A phenylalanine on one of the target's helices marked the binding site, with a tyrosine-bearing loop on one side and a stretch of leucine and alanines on the other. The target was a restriction endonuclease from an uncultured Caudovirales phage, or possibly one domain of it, and the design was a 65-residue minibinder. Every structure and outcome here was computed, and none was measured.

Target sequence: MFKKFDITDSMFQNASLKAAALGVRPNSITSGQGNIVGFLGEEVARLALDGIEKNSFEHDLLLQDGRSIEVKTQKLKYEPKPHFTCYVSAFNPRQVCDYYCFVGVDASYKKGWYLGVYPKREYMQKATFLKAGDNYPGSVHKVKANCYTMKLGDLLQQP

Starting binder: MVDIPPDYELESVESLNDPDTEAGRLARAILANSDVAVIPARDDIILVLTKDDGNYRLYTYRRRR

Predicted starting complex, target first:
Amino acid sequence: MFKKFDITDSMFQNASLKAAALGVRPNSITSGQGNIVGFLGEEVARLALDGIEKNSFEHDLLLQDGRSIEVKTQKLKYEPKPHFTCYVSAFNPRQVCDYYCFVGVDASYKKGWYLGVYPKREYMQKATFLKAGDNYPGSVHKVKANCYTMKLGDLLQQP
Amino acid sequence: MVDIPPDYELESVESLNDPDTEAGRLARAILANSDVAVIPARDDIILVLTKDDGNYRLYTYRRRR
């Protein structure tokens, strides 16, 4: 199914330090938690794809052959299933990449899952557009920002 | 000084003095203008990063069970 990774203490510490460096909020005990998930997802994607870190603060990786990856991480309450969805925000068009890579991270920050990849152009053509304020299909949860969604089972397992 | 909640205990202390490691570089960036940073990394973990006389240390506090 989806490949599972243990999030090591080293991965967690590095992600936490990156989140802190991005925020630059010394002596605040209540800040920083929201940024960690993306950095953890980047670590999982790097391991899953044997990638090279390109720009960690933008969650960019390179494949060994030079193709570029933008990592999209989502927090998961449950082990991922093929009928779950992944998301790309419609808001940020500036980043150019060859592929999206989707990663899940559990709420305890101890496990991550490589969910798959998709070529960016094809993703934007095939994904379902959801408008901010709409409900996700079959859910009471509201879409927070315009986004493009796909089922996890429709993702590619290799770029 | 740093006020750690009383239900947290010190679990580990690590040196981040090596500037060639990613953690060492991040520590220097975080503490460029301060000697202490408190990082609430997880509901049950608080990290405290300190700089003292050129020594960078990372303290991990975990909530008691």
């Amino acid at each position: 199914m989806f490949k599972k990774f243990d999030i090591t203490d080293s991965m967690f510490q590095n992600a936490s330090l990156k989140a802190a460096a991005l925020g630059v909020r010394p002596n605040s005990i209540t800040s920083g938690q929201g940024n960690i998930v993306g950095f953890l997802g980047e670590e999982v994607a790097r391991l899953a794809l044997d990638g090279i870190e390109k720009n960690s603060f933008e969650h960019d990786l390179l494949l060994q052959d030079g193709r570029s990856i933008e990592v999209k991480t989502q927090k998961l309450k449950y082990e991922p299933k093929p009928h779950f969805t992944c998301y790309v925000s419609a808001f940020n068009p500036r980043q150019v990449c060859d592929y999206y890579c989707f990663v899940g991270v559990d709420a305890s920050y101890k496990k991550g899952w490589y969910l798959g990849v998709y070529p960016k152009r094809e993703y934007m053509q095939k994904a379902t557009f959801l408008k901010a304020g709409d409900n996700y299909p079959g859910s009471v949860h509201k879409v927070k920002a315009n986004c493009y969604t796909m089922k996890l089972g429709d993702l590619l397992q290799q770029p | 000084m740093v006020d750690i909640p009383p239900d947290y205990e010190l679990e580990s202390v690590e040196s981040l003095n090596d500037p060639d490691t990613e953690a060492g570089r991040l520590a220097r960036a975080i503490l460029a203008n301060s000697d202490v940073a408190v990082i609430p990394a997880r509901d049950d973990i608080i990290l405290v990063l300190t700089k003292d006389d050129g020594n960078y240390r990372l303290y991990t506090y975990r909530r008691r069970r």

In the starting model, the binder's A41, R42 and I45 gathered around that phenylalanine, target F12. The binder's helix laid L26 and I30 across target L17 and its neighbors. Each variant was made from the current lead and compared with it, beginning with this design. All mutations were in the binder.

## Variant 1

With E22R, engagement with the target was predicted to be preserved. On the binder's helix, glutamate had formed a salt bridge with target K18 while lying near the acidic E43 and E53. Arginine reversed this, pairing with both acids but approaching target K18 and R46. The mixed charges probably offered either residue a compromise, and the lead was unchanged.

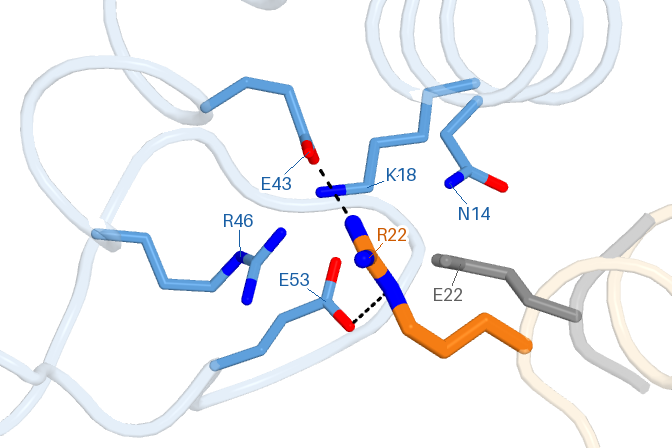
E22R near target N14, K18, E43, R46 and E53, with the old side chain gray, the new one orange and target residues blue. The close-ups each come from a single predicted structure, whose polar contacts are dashed; the text follows the consensus of the predictions, so the two can differ.

## Variant 2

The short version for R42Q was much worse predicted binding. This loop arginine had rested against target F12 and Y109 and hydrogen-bonded to the backbone of S108. With glutamine, the binder could not be placed reliably, which suggested that a shorter, neutral side chain was inadequate even though it was polar.

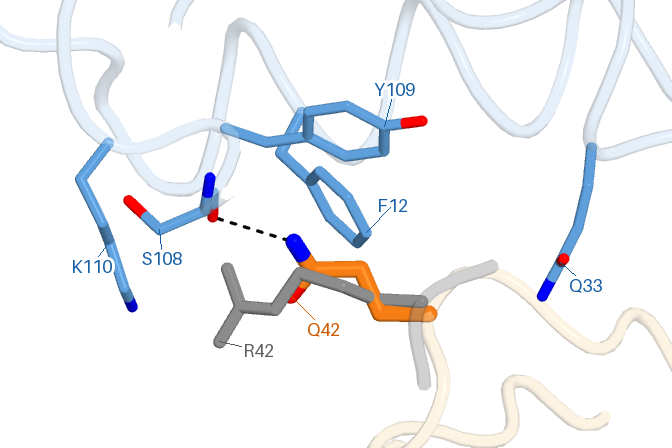
R42Q with target F12, Q33, S108, Y109 and K110.

## Variant 3

With R42Y and L49M, binding was expected to be far poorer. L49, on the third strand, had only grazed target L17, whereas R42 had lain against both aromatic rings. No dependable complex emerged. Losing arginine was the likelier cause given variant 2, though the mutations were not separated.

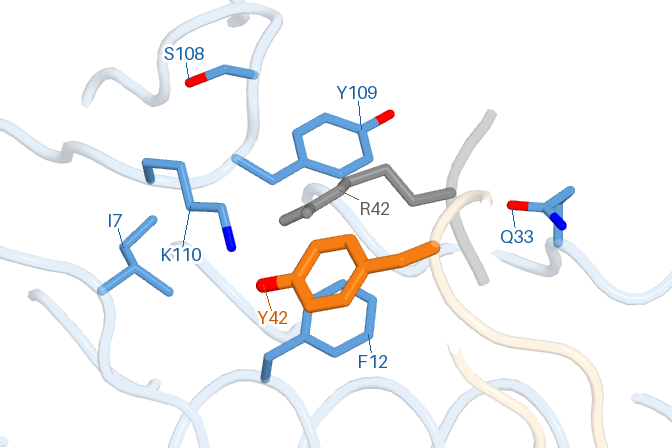
R42Y with target F12, S108, Y109 and K110.

## Variant 4

The predicted effect of A23S, V36F, V38Y and A41V was weaker binding. Binder A23 had brushed target N14 and L17, the second-strand valines had made no consistent contact, and A41 had sat against target F12. Added bulk might have crowded the loop or disturbed the fold, but the binding arrangement was too uncertain to tell.

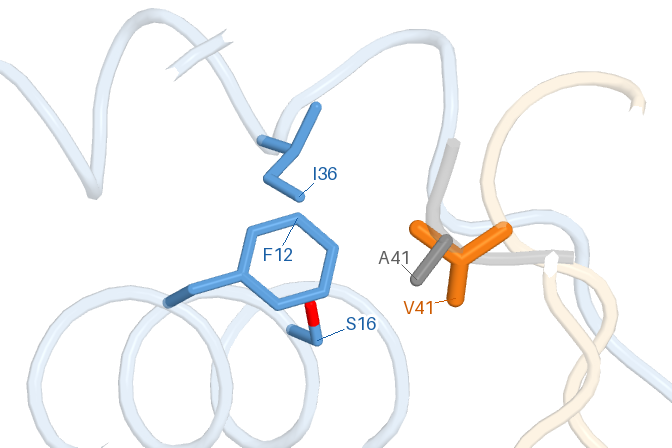
A41V with target F12, S16 and I36.

## Variant 5

The predicted affinity of the A37R and A41Y variant sank far below the current lead's. Binder A37, on the second strand, had no regular partner on the target. Tyrosine put a large ring where a methyl group had met target F12, so crowding was plausible, although no trustworthy model was available to show it.

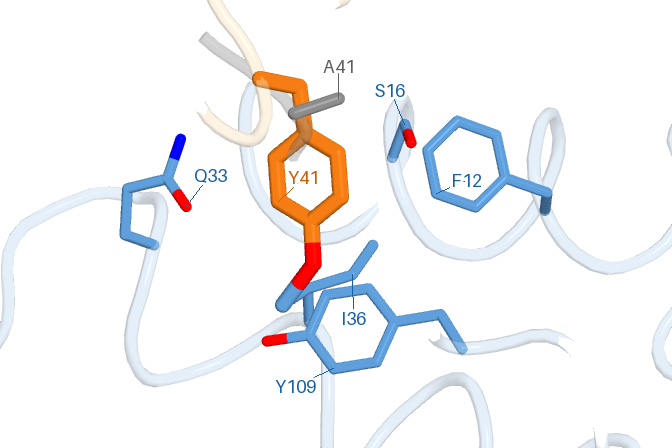
A41Y with target F12, S16, Q33, I36 and Y109.

## Variant 6

With E14A, L26I, I30S and R42L, modelled engagement was severely impaired. Binder E14 had hydrogen-bonded to target Q13, L26 had covered L17 and K18, and I30 had covered L17, A20 and A21. With R42 also replaced, several parts of the interface changed at once, and the complex could not be modelled with confidence.

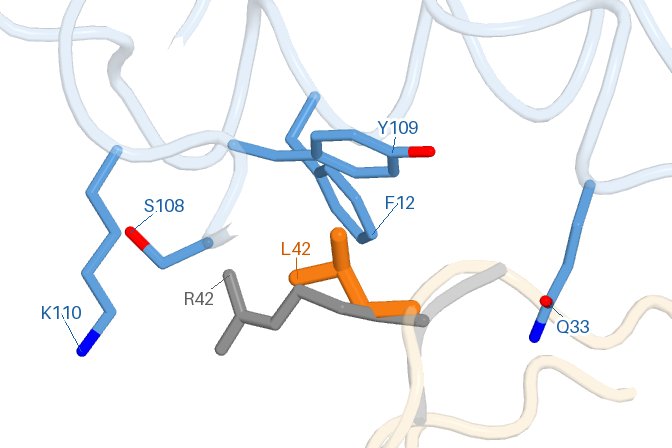
R42L, with the variant laid onto the earlier design's pose, beside target F12, S108 and Y109.

## Variant 7

For A23L and V36T, the prediction was essentially no change. On the helix, leucine turned alanine's light touch into fuller contact with target Q13, N14 and L17, while binder position 36 stayed out of the interface. The extra contact brought no evident gain, and neither mutation was kept.

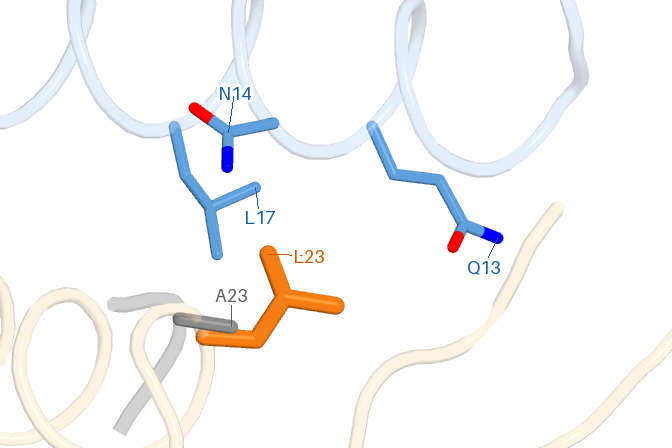
A23L with target Q13, N14 and L17.

## Variant 8

With E14D, L26F, R42F and L58F, binding was expected to be poorer. The mutations shortened the hydrogen-bond partner of target Q13 and put rings where the binder had met target L17, F12 and Q13. The variant's placement was unreliable, so no single mutation could be blamed.

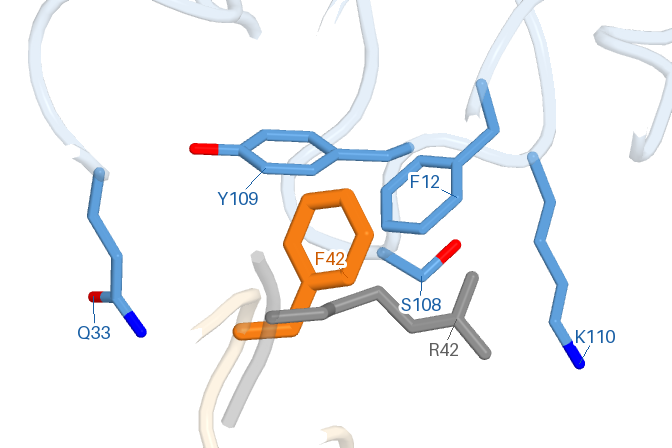
R42F, with the variant laid onto the earlier design's pose, beside target F12, S108 and Y109.

## Variant 9

The predicted effect of A41G was stronger binding, and this variant became the current lead. Glycine only skimmed target F12 and Y109, and binder R42 lost its hydrogen bond to the target S108 backbone. However, binder L47 now met target Q13, and R62 formed a salt bridge with target D9, which binder E11 also approached. Removing the methyl group may have let the loop bend or settle differently, bringing the strands closer.

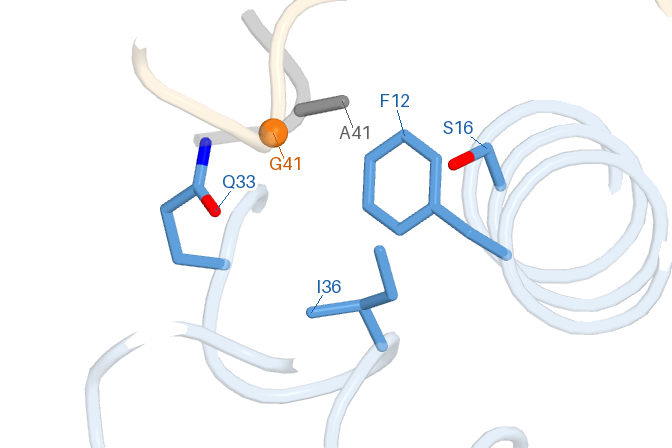
A41G with target F12, S16, Q33 and I36.

## Variant 10

With A29E and L47M, predicted affinity rose above the current lead's, and both were carried forward. On the helix, alanine had just reached target V24, whereas glutamate lay against A21 and formed a salt bridge with R25. On the third strand, flexible methionine kept leucine's contact with target Q13 and added F12, which binder I45 let go. The backbone of binder P40 also gained a hydrogen bond to target S16. Either mutation, or both, could have supplied the gain.

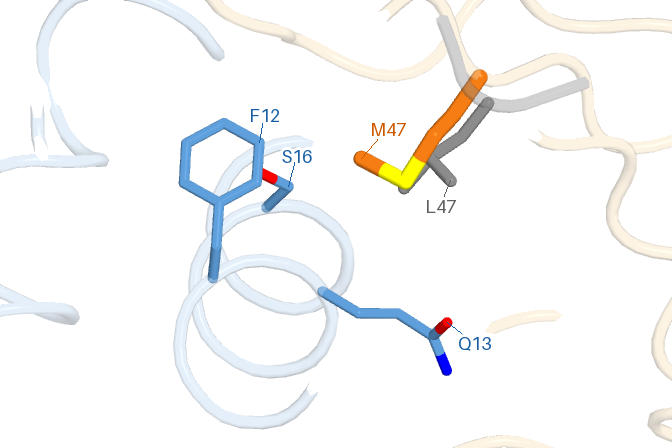
L47M with target F12, Q13 and S16.

## Variant 11

With L26A, E29N, R42Y and I45S, engagement was expected to be badly impaired, and no credible complex was obtained. The mutations trimmed the side chain covering target L17 and removed the charge paired with target R25. They also replaced R42, which in this lead formed a salt bridge with target D9 and touched F12, Y109 and K110. Binder I45 had been only marginally involved.

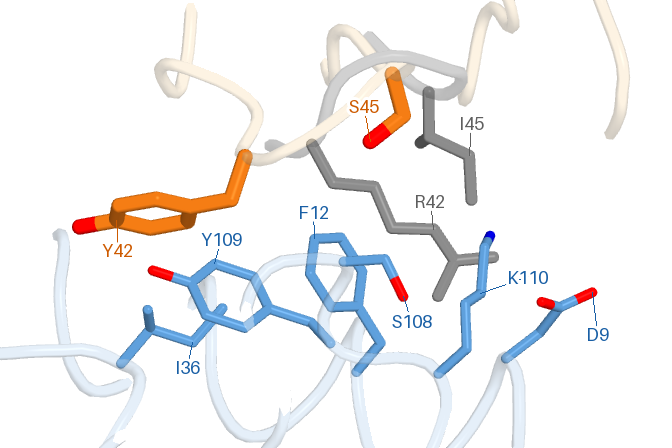
R42Y and I45S with target D9, F12, Y109 and K110.

## Variant 12

The short version for E14I, E29I, G41A and M47F was no predicted change. The isoleucines gave up the hydrogen bond to target Q13 and the salt bridge to R25. Meanwhile, A41 traded a backbone hydrogen bond with target Q33 for contact with F12, and F47 reached target S16 as well as F12 and Q13. Nonpolar gains may have offset polar losses, and the lead stayed as it was.

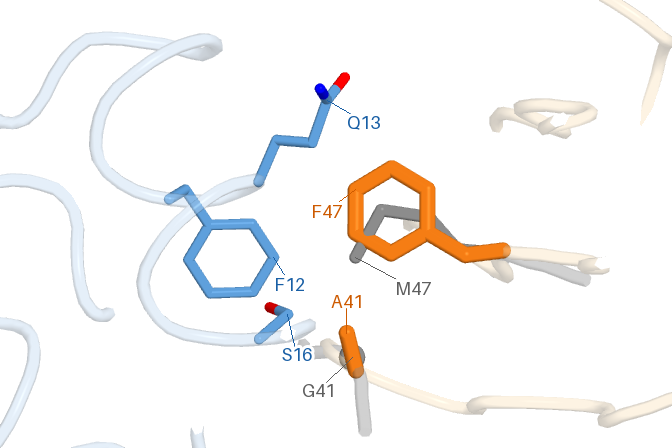
M47F and G41A with target F12, Q13 and S16.

## Variant 13

With R42I, binding was predicted to be poorer. Isoleucine still touched target F12 and Y109 and added I36, but it lost the salt bridge to D9 and the contact with K110. Elsewhere, binder E14 lost its hydrogen bond to target Q13. Nonpolar contact alone apparently did not replace arginine's reach and charge.

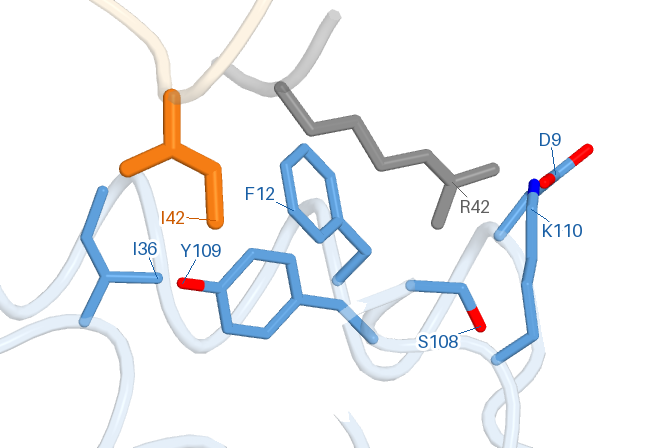
R42I with target D9, F12, I36, Y109 and K110.

## Variant 14

The computed effect of R42F was much weaker binding. Phenylalanine met the same target residues as isoleucine had, F12, I36 and Y109, and likewise could not pair with D9. The salt bridge between binder D44 and target K110 also disappeared. Aromatic neighbors evidently did not make this a good place for another ring.

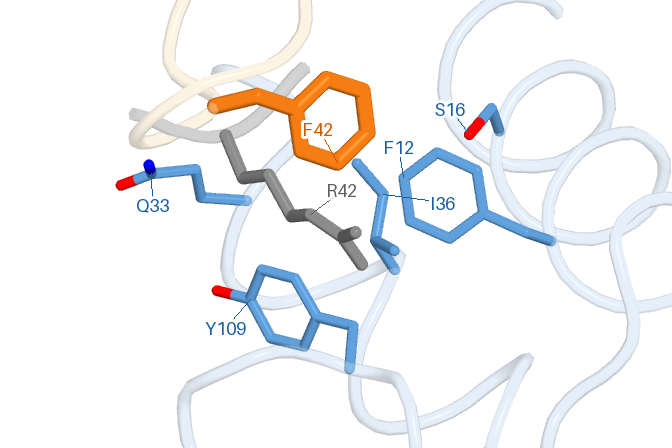
R42F, with the old binder laid onto the new pose, beside target F12, I36 and Y109.

## Variant 15

With E22R, G41F, L58A and R62Y, predicted affinity fell far below the current lead's. The fourth-strand mutations shrank the leucine against target Q13 and removed the charge paired with D9, while a ring replaced the loop glycine. E22R alone had been neutral in the starting design, so the other mutations were likelier culprits, but the model was too uncertain to say more.

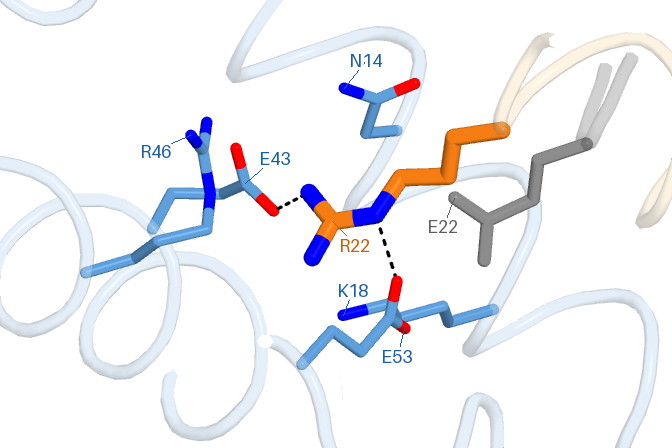
E22R with target N14, K18, E43, R46 and E53.

## Variant 16

With Y8F, E14Q, N17D and M47K, modelled engagement was enhanced, and all four entered the current lead. Binder positions 8 and 17 stayed clear of the target. Q14 kept the hydrogen bond to target Q13, and K47 lay against target F12 and Q13 as methionine had, presumably using its long hydrocarbon stem. A few contacts elsewhere were lost, so the contacts did not explain the gain.

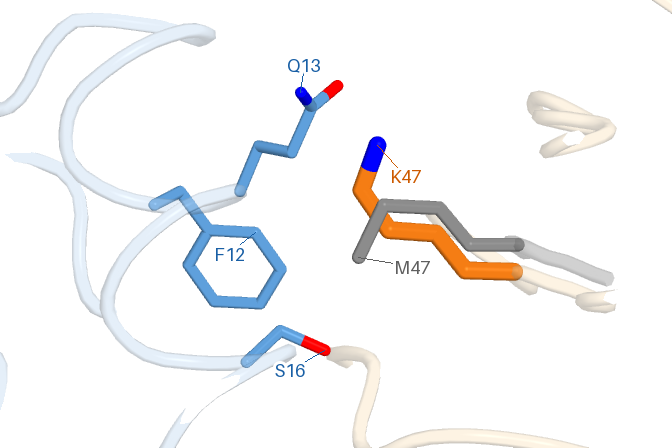
M47K with target F12, Q13 and S16.

## Variant 17

For I30L, D44E, I45F and L58I, the prediction was much worse binding. L30 kept target A20 and A21 but lost L17, and E44 in the loop lost the salt bridge to target K110. F45 made only glancing contact, while I58 still met target Q13. Binder K47 slipped off target F12, and new hydrogen bonds from R42 and K47 did not compensate. These chemically mild swaps seemed to have spoiled the fit together.

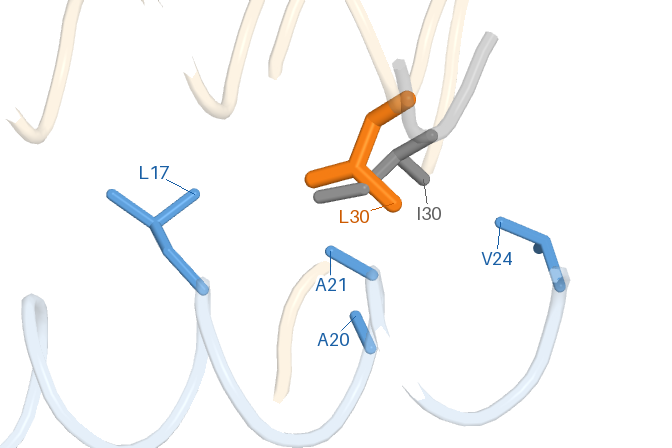
I30L with target L17, A20, A21 and V24.

## Variant 18

With E29L, P40L, K47L and R62I, binding was expected to be far poorer. The loop proline had nestled against target A19, A20 and G32, with its backbone hydrogen-bonded to S16, but leucine held none of these contacts. L47 kept target Q13 without F12. L29 found target A21 and F57, yet the salt bridges from binder positions 29 and 62 were both gone. Proline may have shaped the loop, though its role was not isolated.

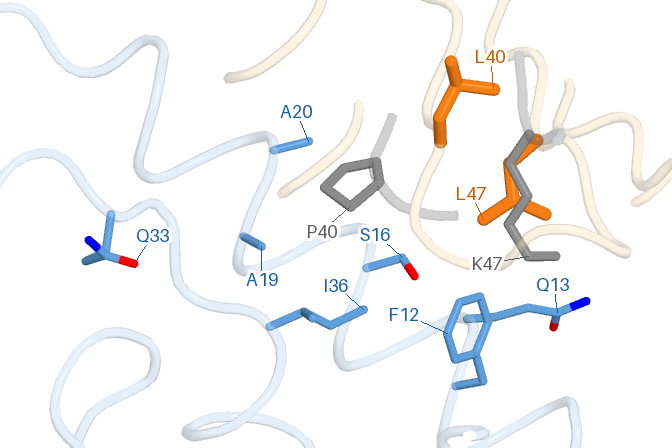
P40L and K47L with target F12, Q13, S16, A19 and A20.

## Variant 19

The predicted effect of E22H and L58Q was weaker binding. Histidine lost the salt bridge to target K18 and only brushed K18 and E53. Q58 kept leucine's contact with target Q13 and added a hydrogen bond, but binder R42 lost touch with target Y109. The new bond apparently did not cover these losses.

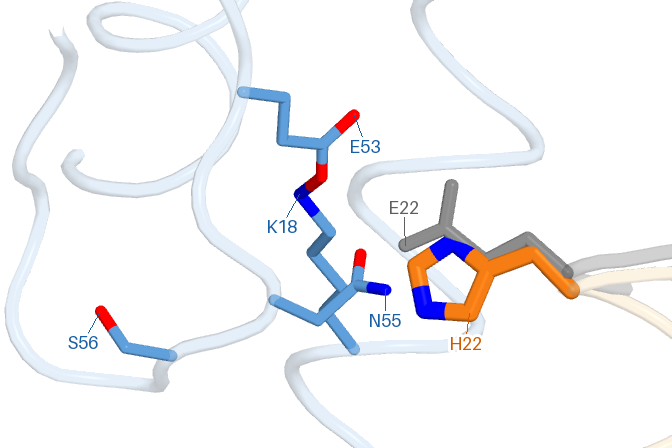
E22H with target K18, E53, N55 and S56.

## What the predictions favored

The best design was variant 16, with a confidently modelled interface and far better predicted binding than the start. It carried Y8F, E14Q, N17D, A29E, A41G and L47K, the last by way of methionine.

Final binder: MVDIPPDFELESVQSLDDPDTEAGRLAREILANSDVAVIPGRDDIIKVLTKDDGNYRLYTYRRRR

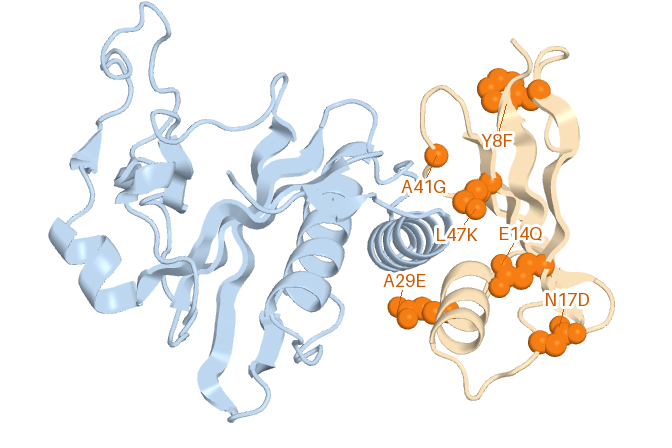
The whole final complex, with the target pale blue, the binder pale orange and side chains that differ from the start as orange spheres.

Around target F12 and Y109, the predictions favored arginine at binder position 42. Glutamine, isoleucine and phenylalanine each fared worse as single mutations. Glycine at position 41 was the only predicted gain traced to a single mutation, and every variant with something larger than alanine there did worse, though always alongside other mutations. Position 47 suited a long side chain, such as methionine or lysine, that reached both target F12 and Q13.

Along target L17, A20 and A21, the best models kept nonpolar L26, I30 and I39 on the binder, with P40 hydrogen-bonded through its backbone to target S16. Target Q13 was met by a hydrogen-bonding side chain at binder position 14 and leucine at 58. Around the edge, binder E29, D44 and R62 paired with target R25, K110 and D9, while position 22 tolerated either charge in the starting design. Support for most of these came from combined mutations and was less certain.

Overall, the predictions argued against replacing binder R42, crowding the loop at positions 40 and 41, or stripping several edge charges at once.